# A nanobody on ribose-5-phosphate isomerase B

The nanobody covers a patch of ribose-5-phosphate isomerase B where a short strand leads into a phenylalanine-bearing loop, with a helix alongside. The target comes from the Bacteroidota/Chlorobiota group.

Target sequence: MKRKIAIAADHAGYEYKEIVKNFLSEKFDVQDFGTFSTNSVDYPDFVHPAATSVENGENELGILICGSGNGVQITANKHQKIRCALCWMPEIAVLARQHNDANMISMPARFISKEVAIEIAEKFLSTDFEGGRHQNRVDKIAVC

Starting nanobody: EVQLVESGGGLVQAGGSLRLSCVASGITISDNQMAWYRQPPGNERDWVATIYKTVTAYADSVKGRFTVSRDNAKNTLYLQMNSLEPEDTATYYCWDNQNRIWGQGTLVTVSS

Predicted starting complex, target first:
Amino acid sequence: MKRKIAIAADHAGYEYKEIVKNFLSEKFDVQDFGTFSTNSVDYPDFVHPAATSVENGENELGILICGSGNGVQITANKHQKIRCALCWMPEIAVLARQHNDANMISMPARFISKEVAIEIAEKFLSTDFEGGRHQNRVDKIAVC
Amino acid sequence: EVQLVESGGGLVQAGGSLRLSCVASGITISDNQMAWYRQPPGNERDWVATIYKTVTAYADSVKGRFTVSRDNAKNTLYLQMNSLEPEDTATYYCWDNQNRIWGQGTLVTVSS
Repeated sequence: MKRKIAIAADHAGYEYKEIVKNFLSEKFDVQDFGTFSTNSVDYPDFVHPAATSVENGENELGILICGSGNGVQITANKHQKIRCALCWMPEIAVLARQHNDANMISMPARFISKEVAIEIAEKFLSTDFEGGRHQNRVDKIAVC
Repeated sequence: EVQLVESGGGLVQAGGSLRLSCVASGITISDNQMAWYRQPPGNERDWVATIYKTVTAYADSVKGRFTVSRDNAKNTLYLQMNSLEPEDTATYYCWDNQNRIWGQGTLVTVSS
């Protein structure tokens, strides 16, 4: 019924994750992979299960949040079928879907407002991949 | 009926150990992200530990003292609690993140 979406964050992104999750829960089935408090954690411990769920098709798309967005993005992109795009403004999220078939995004909690984070998430989830010439380029991304 | 049932709680003296169990029925937990939470008297529910496949994570307050594990053949999640302190007194809950269900909890009381 509702589209299934993964969400995860480290401690720096925890508050943003809760806000984005609560906002999206009206329309989406959001599965929260952690972290589950503001206590310091190692972000790969939470990113890997979220990324695996998208890679296996248990969740359609995924949203990751940390301080700069970089660590969670790098971690997610170690997964063969994941294309995680770092997004700090809504227009980047639109292009990540339209041109790059991103199936995950990361957001930098320290550098964007909560309102922008919600808008990025909305645009990411409401934008379709364009296909066409972009498909050929996307097909060449994975090395393993 | 789908449920998680915790057991193994009780009264223990400071420095002691307990092992909590969470038996799942009506669902299989082997590939799920499972967690332990605890609710100290008069306080909110706090995260304690999480396990997903072989990856584990712990709250700072329990690192080095608590170990989460599971036995997929018995469909059971465990929490080994060593070097218990009075601050560990709480009702401990099992959580299945995939199915979004809580257990009923098991009380642990650590006396000085």

Numbering is sequential along each chain, not an antibody scheme. Every structure and outcome here is a computational prediction, and nothing has been measured. Each candidate is built on, and compared with, the best so far, the working design.

At the outset, the binder's CDR3 lies along target D29 to D32, and its CDR1 meets target F33. Its framework and CDR2 rest on target F36 and the helix carrying D45, F46 and P49.

## CDR3 and CDR2 along the strand and loop

N97Y scores below the starting design. The binder's N97 hydrogen-bonds to the backbone of target D32, and with tyrosine there the complex cannot be placed reliably. The ring may not fit this arrangement.

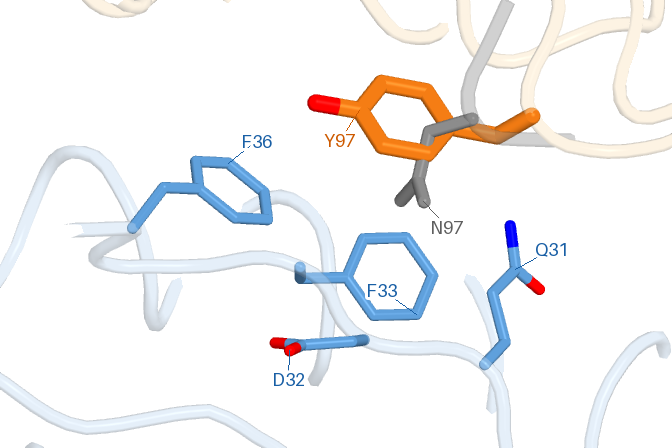
N97Y beside target Q31, D32, F33 and F36, with the old side chain gray, the new one orange and target residues blue. Only one of the repeated predictions is pictured each time, with dashes for its possible hydrogen bonds; the text counts only contacts that most of the models share.

With T50A, predicted affinity is essentially unchanged. Threonine and alanine both only graze target F36, so little seems at stake, although binder Q33 picks up packing on that ring. The starting design stays.

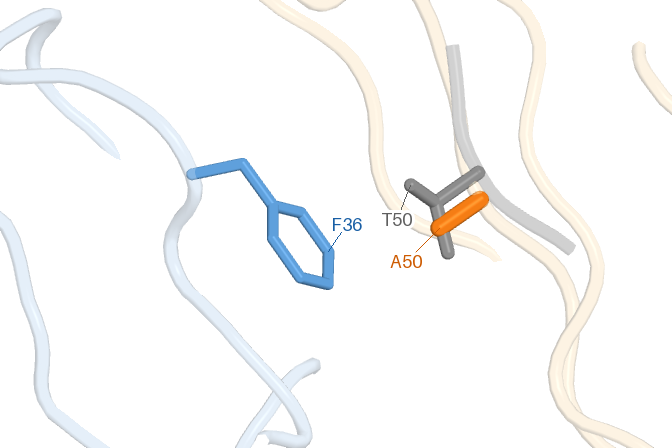
T50A next to target F36.

N97F+R100Y is expected to reduce affinity. It removes the asparagine's hydrogen bond along with binder R100's salt bridge to target D29 and hydrogen bond to the target V30 backbone. No dependable pose remains, and either swap could be responsible.

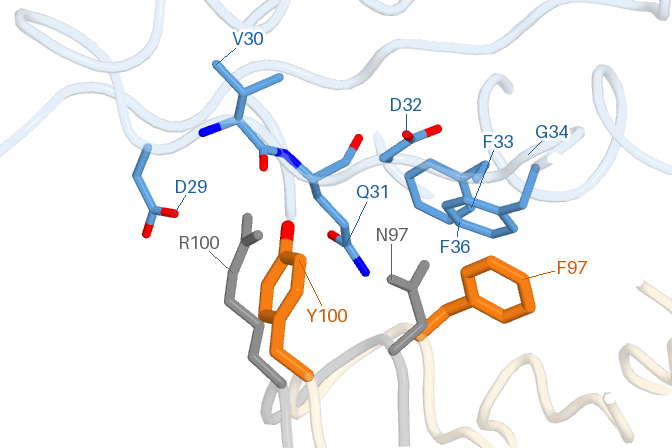
N97F+R100Y with target D29 to G34 and F36.

The modelled interaction gets weaker with A59D+R100P, and the pose becomes uncertain. Binder A59 in CDR2 has no steady contact to lose, whereas proline cannot reproduce the arginine's bonds. That makes R100P a suspect, but the added aspartate may also contribute.

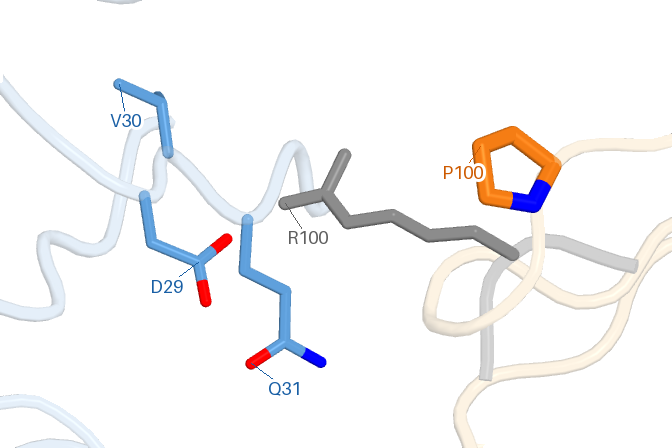
R100P near target D29, V30 and Q31.

R100E scores above the starting design. The reversed charge trades a salt bridge with target D29 for one with target K4, and binder D60 gains packing on target N39. These gains apparently outweigh having glutamate near the like-charged D29. This becomes the working design.

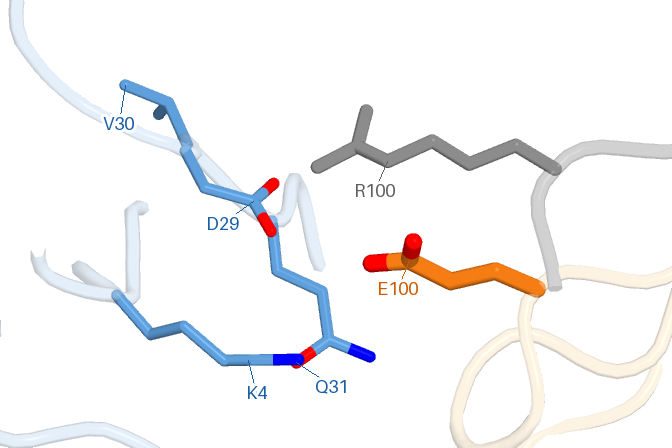
R100E with target K4, D29, V30 and Q31.

On this background, N97Y gives much lower predicted affinity. The binder's asparagine now bonds through its backbone to target Q31 as well as holding the target D32 backbone, and tyrosine again leaves the placement unresolved.

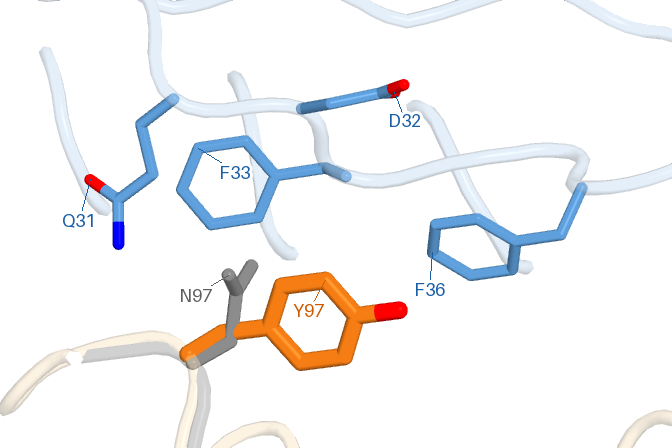
N97Y laid onto the earlier design's pose, beside target Q31, D32, F33 and F36.

## Around the phenylalanines and their borders

T50V makes the modelled interaction much weaker. Binder T50 packs against target F36 at this stage, and valine is similar in size and more hydrophobic, yet no reliable pose emerges. The contacts do not explain this.

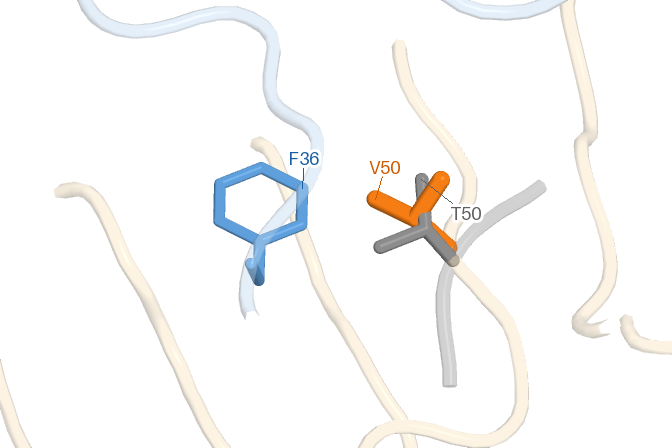
T50V beside target F36.

Q33N scores far below the working design. The binder's Q33, in CDR1, packs on target F33 and hydrogen-bonds to its backbone. Asparagine keeps the amide but is one carbon shorter, so the unsettled pose may reflect lost reach.

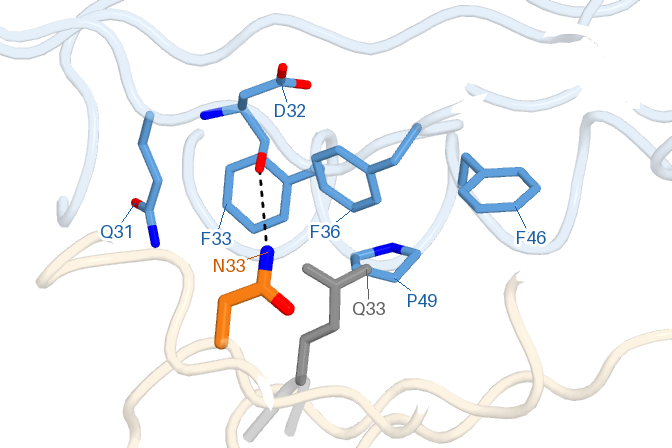
Q33N among target Q31, D32, F33, F36, F46 and P49.

Q33I+A57V is expected to reduce affinity sharply, and the binder's position becomes unclear. Isoleucine cannot make the glutamine's side-chain hydrogen bond, while valine adds branching where binder A57 in CDR2 already touches target F46. The two effects cannot be separated.

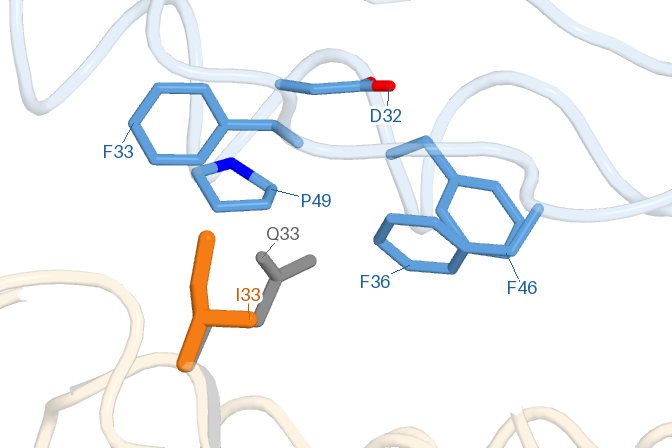
Q33I laid onto the earlier design's pose, with target D32, F33, F36, F46 and P49.

Predicted affinity is far lower with A59L. The binder's alanine only brushes target N39, and leucine yields no trustworthy complex. So slight a contact says little about why.

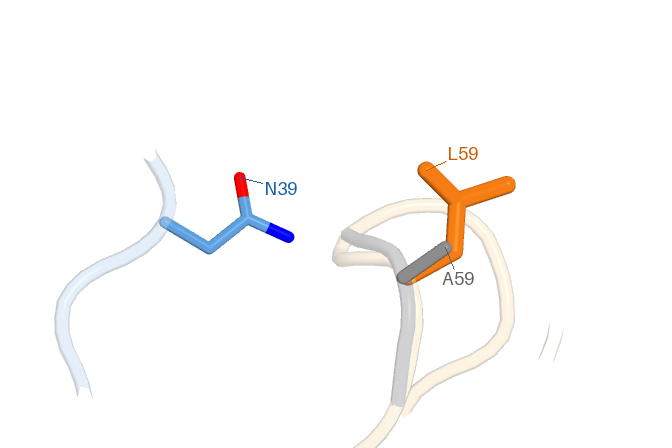
A59L laid onto the earlier design's pose, near target N39.

E100L scores far below the working design, with no settled pose. Leucine removes the repulsion from target D29 but also the salt bridge to target K4. Since both arginine and glutamate find a partner here, this spot seems to suit a charged side chain.

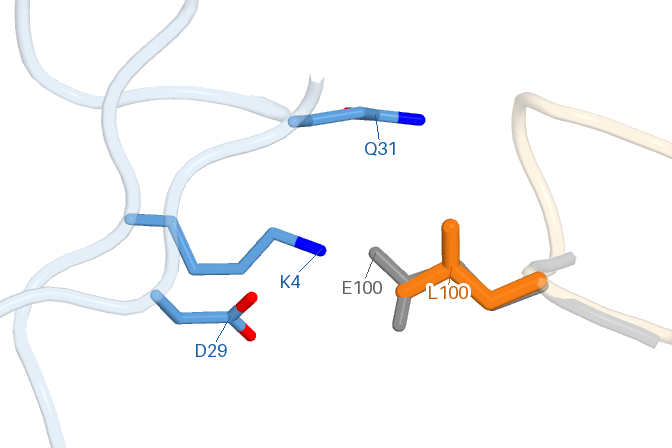
E100L laid onto the earlier design's pose, with target K4, D29 and Q31.

With Q98Y, the modelled interaction gets much weaker. Binder Q98 in CDR3 lightly touches target Q31, F33 and E58. The tyrosine version cannot be positioned with confidence; crowding is possible, but these faint contacts do not establish it.

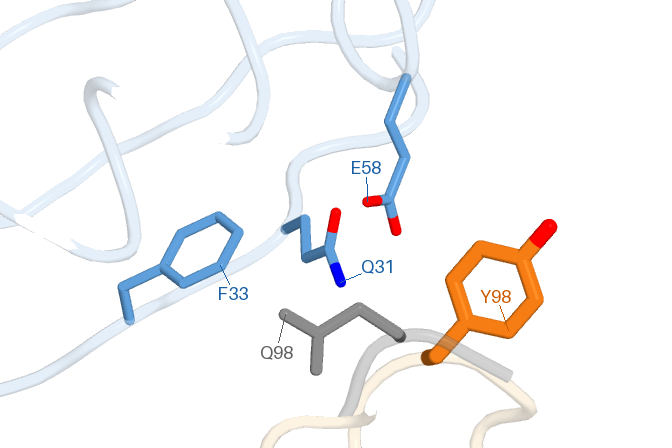
Q98Y near target Q31, F33 and E58.

Q33W is expected to reduce affinity greatly. An indole might seem a natural partner for target F33, but the pose is left in doubt. As shorter and bulkier replacements both fare badly, the binder probably relies on glutamine's combination of length and polar tip.

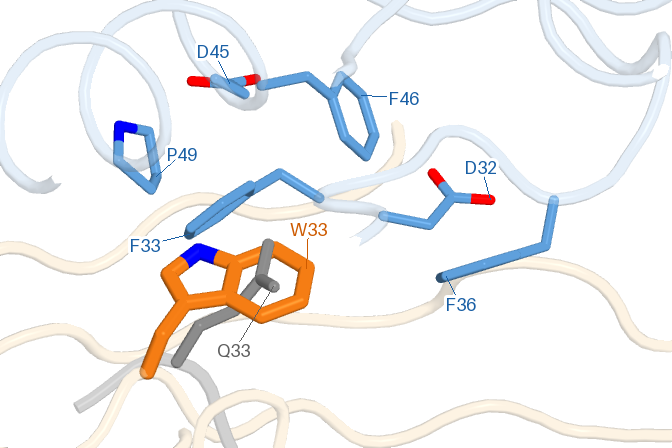
Q33W among target D32, F33, F36, D45, F46 and P49.

## Between the helix and the strand

V55W+N97Y scores far above the working design and replaces it. In the binder's CDR2, V55 packs on target D45, whereas W55 packs on target H48 and P49 and hydrogen-bonds to target T52. Binder Y97 gives up the D32 backbone bond, instead hydrogen-bonding to target D29 and the V30 and Q31 backbone, and packing on Q31.

The pose shifts too. Binder Q33 moves its hydrogen bonding from the target F33 backbone to target Q31 and the D32 backbone. Binder W47 gains packing on target F46, and binder D60 leaves target N39. Since N97Y alone scores far lower on the same background, the tryptophan probably enables an arrangement that accommodates tyrosine. Its effect alone is untested.

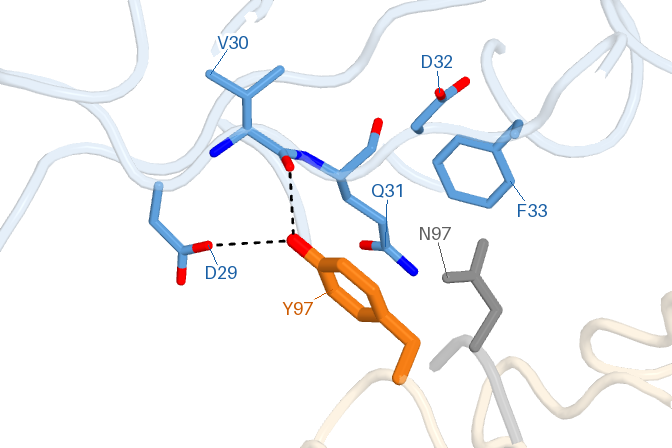
N97Y along target D29, V30, Q31, D32 and F33.

Predicted affinity is much lower for Y52T+Y97N, which has no convincing pose. Binder Y52 in CDR2 packs on target F33, P49, T52 and S53 and hydrogen-bonds to target E58, a span threonine cannot cover. Restoring asparagine also removes the tyrosine contacts at binder position 97, so both losses may count.

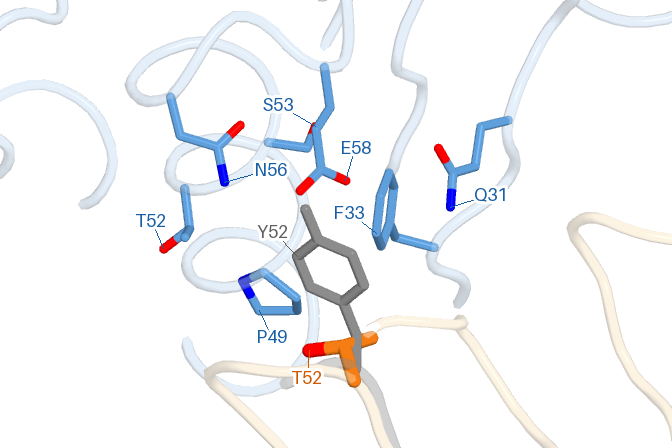
Y52T laid onto the earlier design's pose, with target Q31, F33, P49, T52, S53, N56 and E58.

A57L+Y97F makes the modelled interaction far weaker. The binder's leucine packs on target F36 and D45 in place of alanine's contact with F46. Its phenylalanine, lacking a hydroxyl, leaves the tyrosine's partners and packs on target F36, as binder T50 now does. Binder W47 loses target F46, and binder Y52 and W55 lose target T52. Extra packing on one ring apparently cannot compensate, though neither swap is isolated.

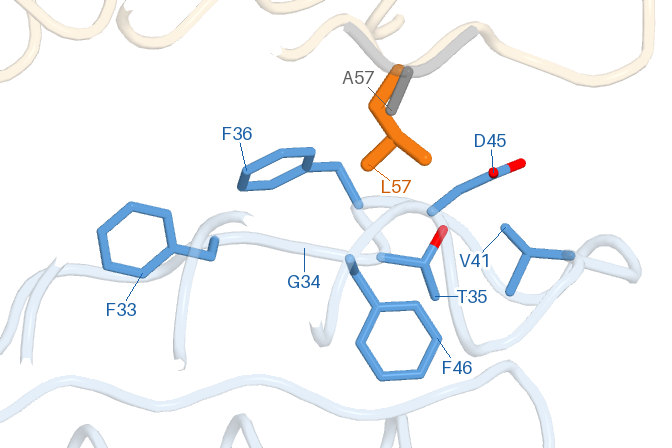
A57L among target F33 to F36, V41, D45 and F46.

T50V on this background is expected to enhance affinity, and it is carried forward. Where threonine only skims target F36, valine packs against it. Binder W55 gains target F33 and F36, and binder Y52 gains target Q31 while losing P49 and T52. Binder Q33 stops packing on target F33. Given the same swap's earlier result, valine's benefit probably depends on the shifted pose.

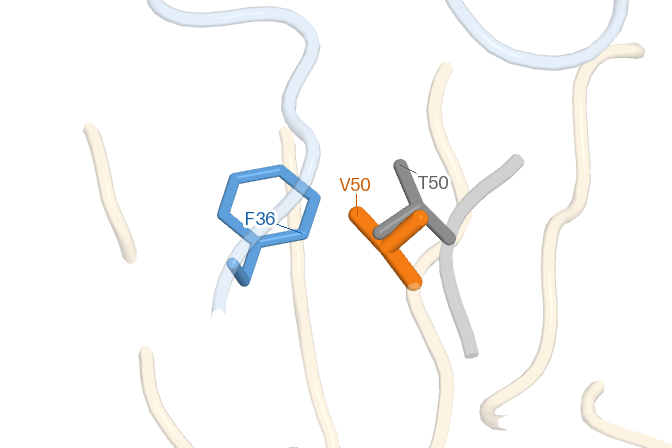
T50V beside target F36.

Y52R scores far below the working design. Arginine forms a salt bridge with target E58, where tyrosine makes a hydrogen bond, and both packs on and bonds to target Q31. However, the packing on target F33 disappears, and binder W55 loses target F46 and its bond to the D45 backbone. The ring seems to matter more than the added charge pair, perhaps by supporting the tryptophan.

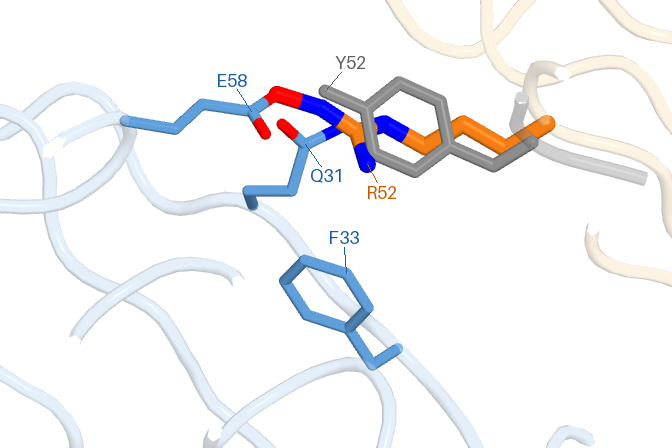
Y52R with target Q31, F33 and E58.

## What this surface asks of a binder

The best design carries T50V+V55W+N97Y+R100E. Its predicted affinity is far higher than the starting nanobody's, and its interface is modelled with confidence.

Final nanobody: EVQLVESGGGLVQAGGSLRLSCVASGITISDNQMAWYRQPPGNERDWVAVIYKTWTAYADSVKGRFTVSRDNAKNTLYLQMNSLEPEDTATYYCWDYQNEIWGQGTLVTVSS

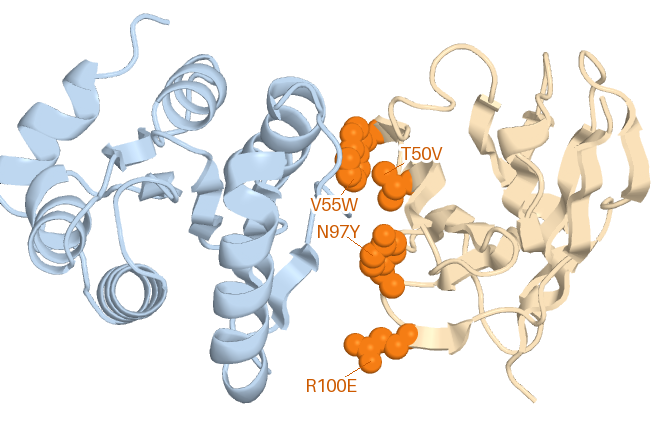
The final complex, with the target pale blue, the binder pale orange and side chains that differ from the start as orange spheres.

The predictions favor aromatic and hydrophobic cover over target F33, F36, F46 and P49. Binder W55 touches all four and hydrogen-bonds to the target D45 backbone. Binder W47 spans F36 and F46, the small A57 rests on F46, and V50 and Y97 both end up against F36.

At the rim, they favor polar side chains with enough reach. Binder Q33 bonds to target Q31 and the D32 backbone, while binder Y52 combines packing on target Q31 and F33 with a hydrogen bond to E58. Binder K53 and K63 pair with target E58 and D45, respectively. Glutamate is preferred at binder position 100, although its bridge to target K4 is not among the final contacts.

The predictions argue against replacing binder Q33 or Y52, putting leucine at 59 or 100, or tyrosine at 98. Enlarging A57 is also doubtful, though tested only in pairs. Binder V50 and Y97 are favored only in designs that also carry W55, so neither should be assumed to help without it.